# Substitutions in a minibinder against a Cellulomonas YbaB/EbfC protein

The target is a YbaB/EbfC DNA-binding family protein from Cellulomonas, and the sequence used may represent one domain of it. Its binding site is mostly helical, with aliphatic side chains and small alanines bordered by charged residues.

Target sequence: MLPDMSVYSDPDEVLARVRDDIAAAQRRAVAAGEVRDRIDAIRGRASSPRGDVLVEVDVSGRLTDLELADEALDRGGRELSRLVVELVGRAGAEAGARAVAAMEEAFGADDGASAHLRAEVAQRWGATP

Starting minibinder, 91 residues: NEEELDKKLEKALKLLKQVKKERKKLKKQIESLSSRGDDLSAFVKPLLQQLKKAVKRLKKLSKKVEKIVKKYRKERKKDKKKKKSKKKKKD

The predicted pose of the binder on its target:
Amino acid sequence: MLPDMSVYSDPDEVLARVRDDIAAAQRRAVAAGEVRDRIDAIRGRASSPRGDVLVEVDVSGRLTDLELADEALDRGGRELSRLVVELVGRAGAEAGARAVAAMEEAFGADDGASAHLRAEVAQRWGATP
Amino acid sequence: NEEELDKKLEKALKLLKQVKKERKKLKKQIESLSSRGDDLSAFVKPLLQQLKKAVKRLKKLSKKVEKIVKKYRKERKKDKKKKKSKKKKKD
Repeated sequence: MLPDMSVYSDPDEVLARVRDDIAAAQRRAVAAGEVRDRIDAIRGRASSPRGDVLVEVDVSGRLTDLELADEALDRGGRELSRLVVELVGRAGAEAGARAVAAMEEAFGADDGASAHLRAEVAQRWGATP
Repeated sequence: NEEELDKKLEKALKLLKQVKKERKKLKKQIESLSSRGDDLSAFVKPLLQQLKKAVKRLKKLSKKVEKIVKKYRKERKKDKKKKKSKKKKKD
């Protein structure tokens, strides 16, 4: 807190600061809503090297699409299952990285909300791609 | 003077209405984000914290503006009493 303003400080200066603070709060609220909508729309994708398996997840890691080419069915159930689990992990890391990027674009990389999300993503998926 | 004070009071009252309106909108936005984000709780939490901090800030701002409104109203009442006293002292 800067030097305490006296009881008789200029009210016009206080009102101007309040107006600026309202505008700043409005901008943060709009940005938060826009970021939430962007995060809802984010999908992470990963495919096998041969391109016969493609996985898509949302930012929570929920599977939103799975594409198997006919040749993927020749891998055998055990190999295919292991591959899908690996691809879900990679797709999740990508979705998390995109969510962090969206937060940082809206609030800056040094903002506490961005730092919190960056740490959470790292904890869940490891280093972002 | 009284005309200048009336303009200042009008400006302060307008700002107070704006602060209260924005605070209400923000509370509704917090509720909306909370209901939509069950599966995204980890990613929504920082956004909810941002909005909750903004609500607290707007509450503090409304209190500051209310104090200024009270000051201007008190000053306006003194000016009106002063003018009534001067008018009664004349013939």

All structures here are computer models, and every effect on binding is predicted from those models rather than measured.

The starting design lays two helices against the target. Binder Leu15, Val19, Leu58, Leu61, Val65 and Ile68 follow a nonpolar strip running from target Pro11 to Ala25. Further along, binder Leu51 meets target Ala29 and Ala32, while binder Phe43 and Leu47 reach a region that includes target Val35, Val59, Met103, Phe107 and Leu117. A script chooses the substitutions, and each trial is built on and compared with the running best.

## Trial 1: A12V/L51K/L61I

A12V/L51K/L61I is predicted to weaken binding greatly, and the starting design is retained. Beforehand, binder Ala12 grazes target Leu15, binder Leu51 covers target Ala29 and Ala32, and binder Leu61 lies against target Val18 and Asp21. The variant cannot be placed reliably on the target, so its contacts are unknown. A charged lysine facing alanines is a plausible liability, but its effect cannot be separated from those of the two β-branched replacements.

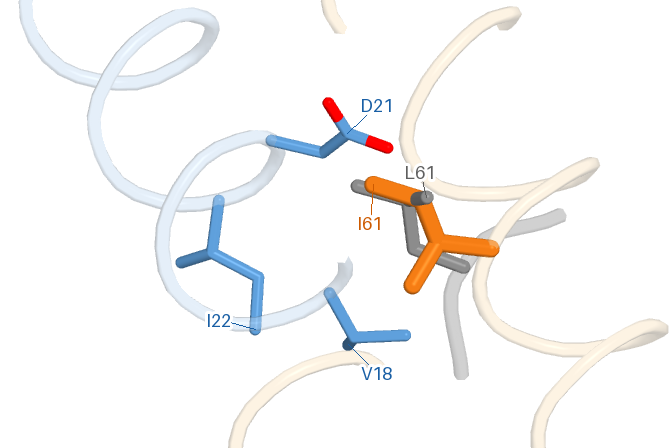
L61I beside target Val18, Asp21 and Ile22, with the old side chain in gray, the new one in orange and target residues in blue. Only one of the repeated predictions is pictured each time, with dashes for its possible hydrogen bonds; only those that persist from model to model count as bonds in the text.

## Trial 2: K11Y

K11Y leaves predicted binding about the same and is not kept. On the binder's first helix, Lys11 has no consistent partner, whereas tyrosine reaches target Leu15. Meanwhile, binder Leu15 loses target Val18 and binder Phe43 loses target Ala99, which may offset the added nonpolar contact.

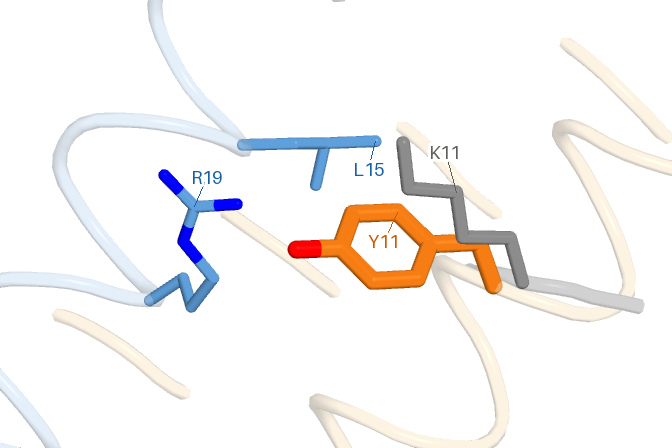
The K11Y substitution with target Leu15 and Arg19.

## Trial 3: V44T/K71M

The V44T/K71M variant is expected to bind about as well as the starting design, which remains the running best. Both positions are on the binder's second helix. Residue 44 only brushes target Arg36 as either valine or threonine, and methionine takes over the contact of Lys71 with target Pro11. Binder Phe43 and Tyr72 lose target Ala99 and Pro11, respectively, at no evident net cost.

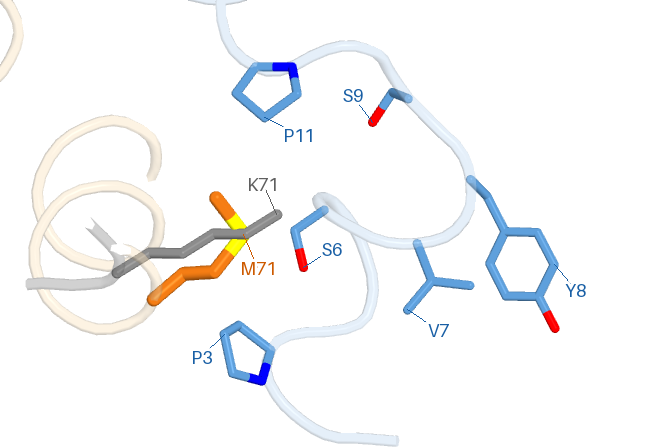
K71M near target Pro3, Ser6, Val7, Tyr8, Ser9 and Pro11.

## Trial 4: E22L

Predicted binding is essentially unchanged by E22L, so it is set aside. Glu22, on the binder's first helix, hydrogen bonds to target Gln26. Leucine gives up that bond but rests against target Ile22, Ala25 and Gln26, while binder Leu58 loses its contact with target Ile22. The exchange of polar for nonpolar contact appears roughly even.

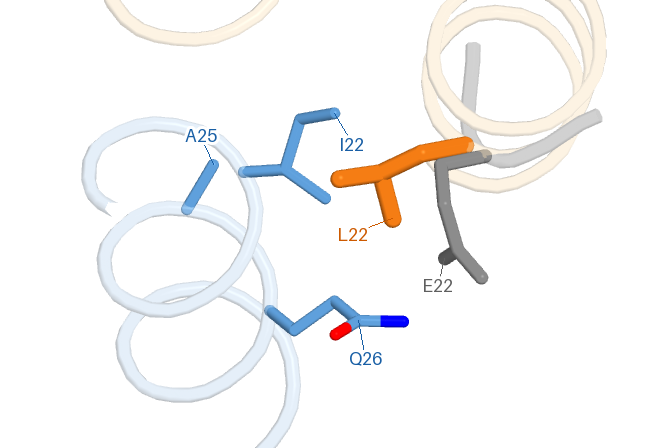
E22L with target Ile22, Ala25 and Gln26.

## Trial 5: K71M

On its own, K71M is predicted neither to strengthen nor to weaken binding appreciably, and it is not carried forward. Both side chains touch target Pro11, suggesting that the hydrocarbon part of lysine already supplies what methionine offers. A salt bridge between binder Lys8 and target Asp12 also disappears.

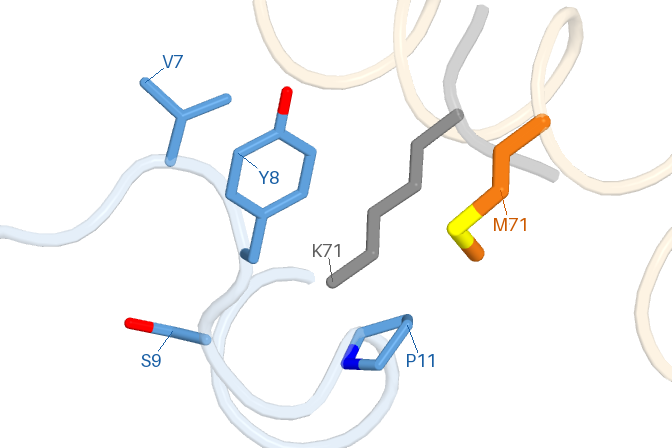
K71M alongside target Val7, Tyr8, Ser9 and Pro11.

## Trial 6: Q50M

Q50M is predicted to strengthen binding and becomes the running best. Gln50, on the binder's second helix, hydrogen bonds to target Arg28 and Asp111 and touches target Ala113. Methionine instead lies against target Arg28 and Phe107.

A flexible nonpolar chain suits both an aromatic ring and the aliphatic stem of arginine. Covering these surfaces probably yields more than hydrogen bonds that must compete with water. The gain comes even though binder Lys8 and Tyr72 lose their polar links to target Asp12, and binder Phe43 loses target Ala99.

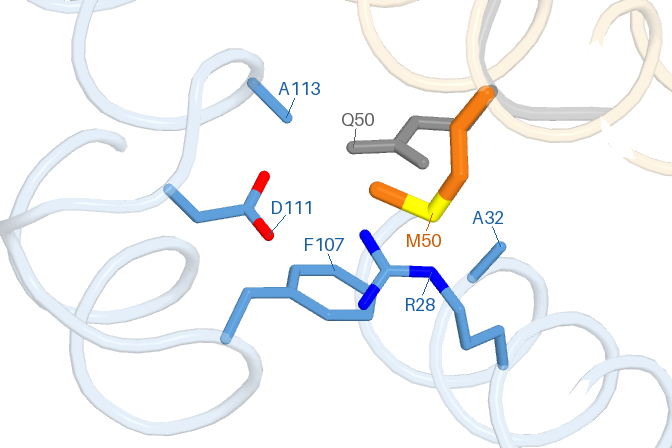
Q50M among target Arg28, Ala32, Phe107, Asp111 and Ala113.

## Trial 7: L47F

With L47F, the design is expected to be a much weaker binder, so leucine stays. Leu47 projects from the binder's second helix into a pocket formed by target Ala32, Val35, Arg36, Met103 and Phe107. Phenylalanine gains target Ile39 but loses Phe107.

The disturbance spreads: binder Gln29 loses its hydrogen bond to the backbone of target Ala29, binder Leu51 leaves target Ala32, and binder Arg57 approaches the like-charged target Arg17. The rigid ring may be too bulky to let the neighboring side chains settle.

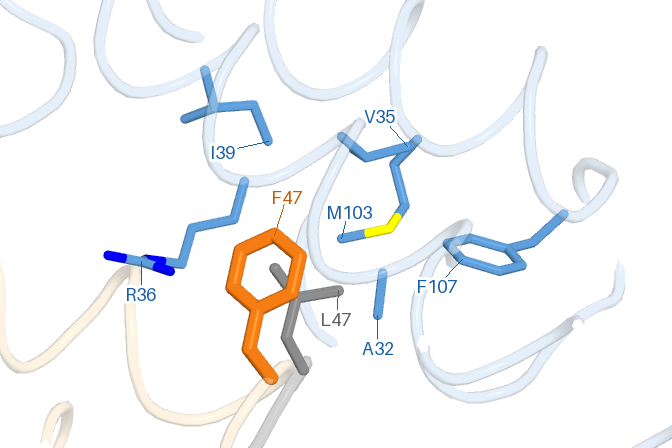
L47F surrounded by target Ala32, Val35, Arg36, Ile39, Met103 and Phe107.

## Trial 8: L51I

L51I is predicted to diminish binding sharply and is rejected. Isoleucine contacts target Ala29 and Ala32 just as leucine does, but the binder shifts on the target. Binder Glu22 and Gln29 no longer sit closely against target Gln26 and Ala29, respectively. Alanines allow helices to approach closely, so a branch nearer the backbone may be hard to accommodate here, even at equal side-chain size.

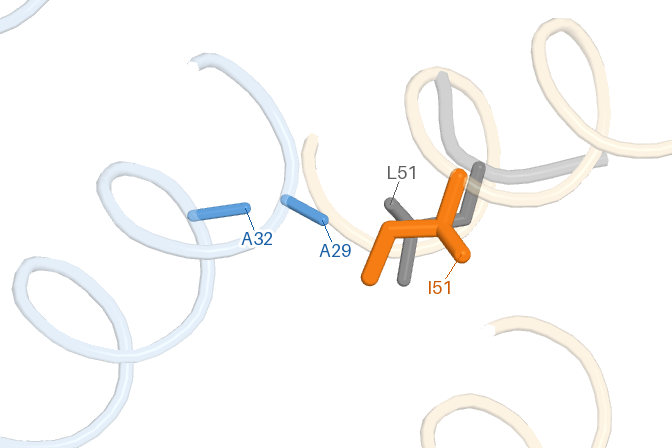
L51I opposite target Ala29 and Ala32.

## Trial 9: F43N/P46W/L51E

A large loss of binding is predicted for F43N/P46W/L51E, and the Q50M design remains the running best. Binder Phe43 contacts target Val59, Leu117 and Arg124, of which asparagine keeps only Leu117. Tryptophan preserves the contacts of binder Pro46 with target Ala113 and His116 and adds a hydrogen bond to that histidine.

Glutamate at binder position 51 abandons the target alanines for a salt bridge with target Arg36, and binder Gln29 again loses its backbone hydrogen bond. The new polar interactions probably fail to repay the lost nonpolar contact, although no single substitution can be blamed.

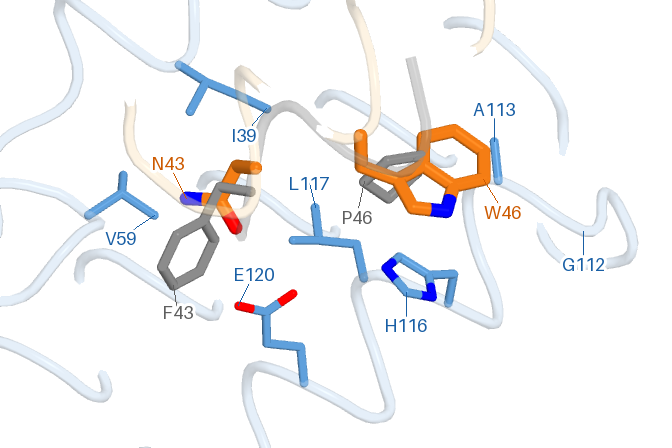
F43N/P46W with target residues including Ile39, Val59, Ala113, His116 and Leu117.

## Trial 10: R36E/F43Y/V44N

R36E/F43Y/V44N makes little difference to predicted binding and is not adopted. Binder Arg36, on the first helix, pairs with target Asp40 but sits near the positive target Arg36. Glutamate forms a salt bridge with that arginine instead. Binder Tyr43 contacts target Ile39, Val59, Ala99 and Leu117 and hydrogen bonds to the Val59 backbone, while binder Asn44 has less contact with target Arg36 than valine does.

These changes look favorable overall, but binder Leu47 loses target Val35 and binder Leu51 loses target Ala32, which may cancel any benefit.

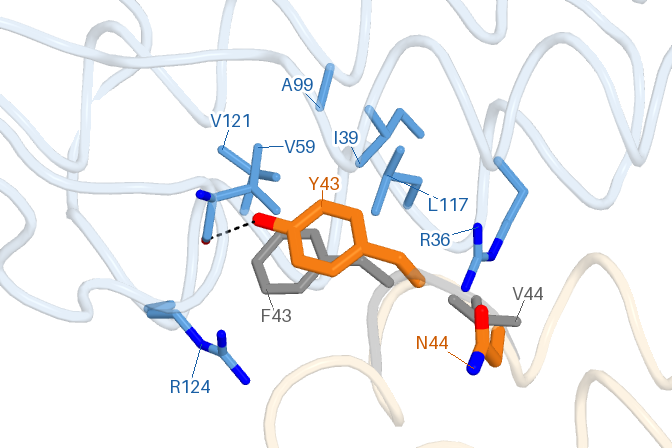
F43Y/V44N with target Arg36, Ile39, Val59, Ala99, Leu117, Val121 and Arg124.

## Trial 11: L15A

The L15A variant is expected to bind comparably to the running best and does not replace it. On the binder's first helix, Leu15 spans target Leu15, Val18 and Arg19, whereas alanine reaches only Val18. Binder Ala12 and Val19 pick up target Leu15 and Val18, respectively, as other contacts along the strip lapse. Neighboring residues seem able to compensate for a smaller side chain here.

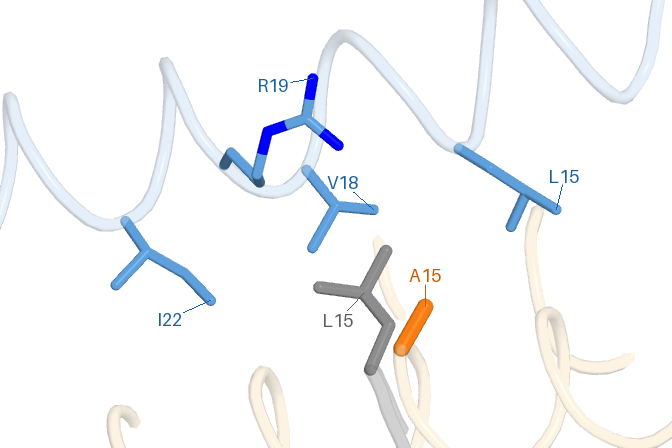
Binder L15A facing target Leu15, Val18, Arg19 and Ile22.

## Trial 12: L40Y/R57Y

No clear change in binding is predicted for L40Y/R57Y, and neither substitution is kept. Leu40, in the loop between the binder's helices, touches target Ser60, and tyrosine extends this to target Asp40 and Val59. Binder Arg57 has no persistent partner in the model of the running best, while Tyr57 hydrogen bonds to target Asp21. Binder Leu58 loses target Ile22, but the contacts do not otherwise explain why the additions bring no gain.

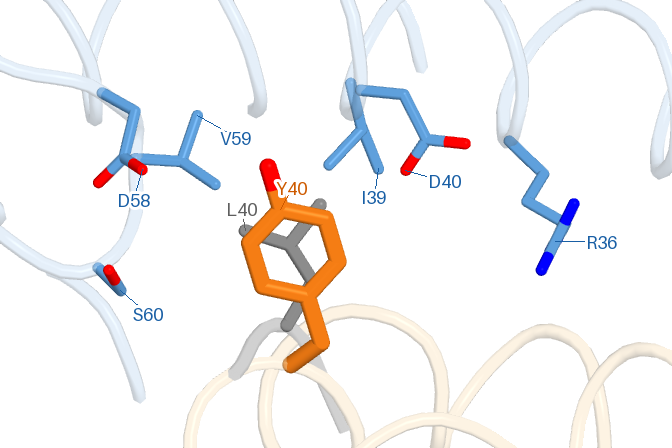
L40Y near target Arg36, Ile39, Asp40, Asp58, Val59 and Ser60.

## Trial 13: L47W/M50Y/V65Y

L47W/M50Y/V65Y is predicted to weaken binding severely and is discarded. In the running best, binder Leu47 and Met50 converge on target Phe107, and binder Val65 meets target Leu15 and Val18. The variant yields no dependable binding arrangement. Crowding by large aromatic rings would agree with the L47F result, though this trial does not isolate any of them.

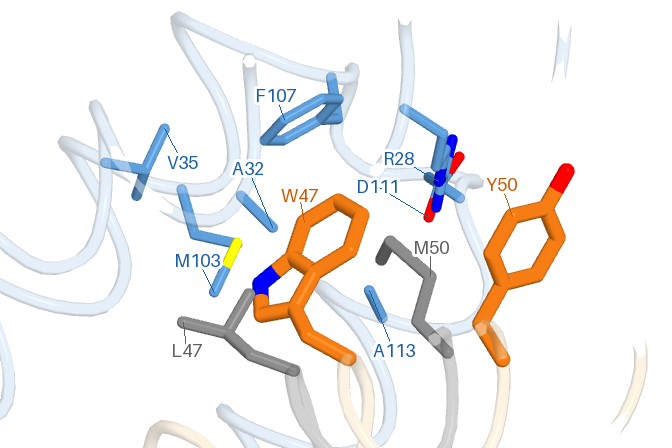
L47W/M50Y with target residues including Arg28, Ala32, Val35, Met103 and Phe107.

## Trial 14: L33W/L61R

L33W/L61R is predicted to boost binding, and both substitutions join Q50M in the running best. On the binder's first helix, Leu33 touches target Arg36, while tryptophan also spreads over target Ala32 and Gly33, whose small size leaves room for a broad ring. On the second helix, arginine retains the contacts of Leu61 with target Val18 and Asp21 and adds a salt bridge to the aspartate.

Arginine's hydrocarbon stem and charged tip match that mixed surface. Either substitution, or both, could account for the improvement.

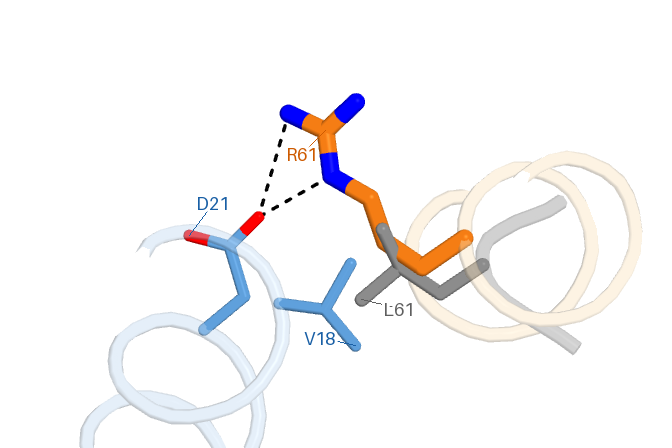
L61R beside target Val18 and Asp21.

## Trial 15: V44T/K77A

Predicted binding holds level with V44T/K77A, which is not retained. Threonine keeps the contact of binder Val44 with target Arg36 and adds target Ile39. Binder position 77, far along the second helix, makes no lasting contact as lysine or alanine. As in trial 3, threonine appears to be a tolerated replacement for the similarly shaped valine.

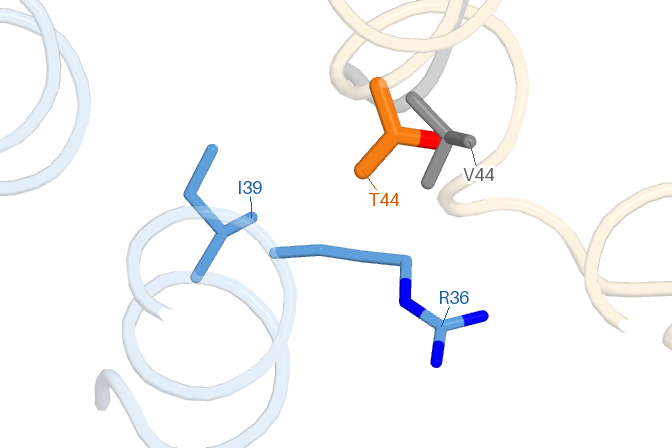
V44T next to target Arg36 and Ile39.

## Trial 16: R57K

R57K is expected to give an equally strong binder, or nearly so, and arginine stays. In the current running best, binder Arg57 forms a salt bridge with target Asp21, and lysine preserves it, although binder Arg61 fits less closely against the same aspartate. Either positive group seems adequate, and the neutral result with tyrosine in trial 12 suggests that the position is permissive.

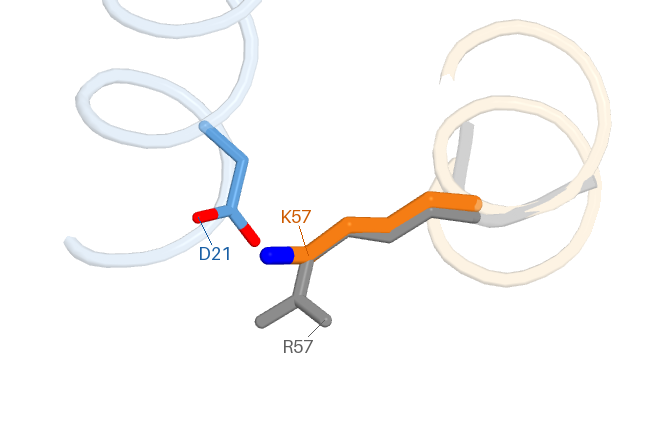
R57K with target Asp21.

## Trial 17: L15V/A42M/P46E

The L15V/A42M/P46E variant is expected to be a stronger binder and becomes the running best. Valine at binder position 15 keeps leucine's contacts with target Leu15, Val18 and Arg19, and binder Lys11 and Ala12 now reach target Leu15 as well. Early in the second helix, binder Ala42 scarcely reaches target Glu120 and Arg124, whereas methionine lies against target Leu117 and Glu120.

Binder Pro46 touches target Met103, Ala113 and His116, while glutamate contacts target Ala113 and Leu117. Replacing proline also restores a backbone amide hydrogen, which may make the helix more regular. Better coverage of target Leu15 and Leu117 is another plausible explanation, but the individual contributions are unresolved.

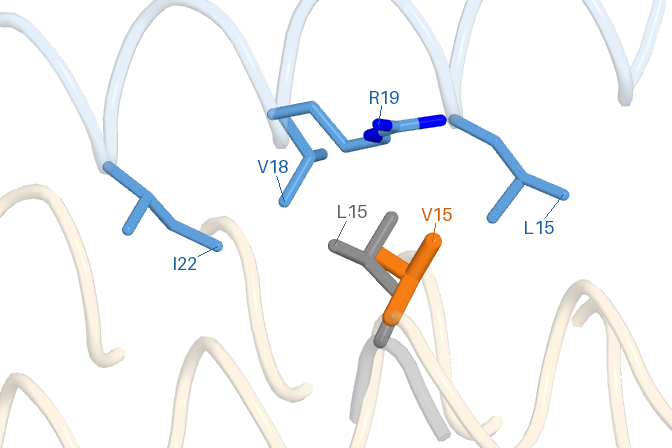
Binder L15V facing target Leu15, Val18, Arg19 and Ile22.

## The design carrying L15V/L33W/A42M/P46E/Q50M/L61R

The overall best design combines the substitutions from trials 6, 14 and 17. It is predicted to bind much more strongly than the starting design, and its interface is modelled with confidence.

Final sequence: NEEELDKKLEKALKVLKQVKKERKKLKKQIESWSSRGDDLSMFVKELLQMLKKAVKRLKKRSKKVEKIVKKYRKERKKDKKKKKSKKKKKD

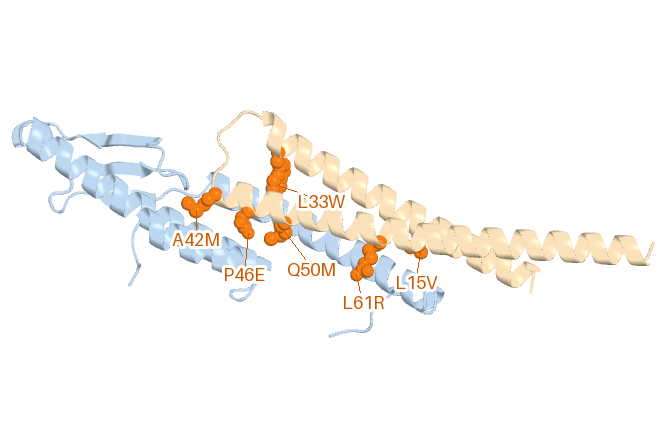
The whole final complex, with the target in pale blue, the binder in pale orange and side chains that differ from the start as orange spheres.

## What the predictions favor against this target

At the center of the interface, the predictions favor leucine at binder positions 47 and 51, the first in the pocket by target Met103 and Phe107 and the second against target Ala29. Beside them, methionine is preferred to glutamine at position 50, the only improvement traced to a single substitution. An aromatic residue at binder position 43 covers target Val59 and Leu117, while aliphatic residues at 15, 19, 58, 65 and 68 follow the target's nonpolar strip, though not all of these are tested.

Other preferences are supported only in combination. Binder Trp33 over target Gly33 is favored together with binder Arg61 at target Asp21. Likewise, binder Met42 and Glu46 near target Leu117 are favored together with binder Val15.

The predictions argue against aromatic bulk at binder position 47 and β-branching at 51. Charge at 51 is also suspect, although it appears only alongside other substitutions. The replacements tried at binder positions 11, 22, 40, 44, 57 and 71 offer little, so added contacts at the edges appear to matter less than preserving the close nonpolar fit at the center.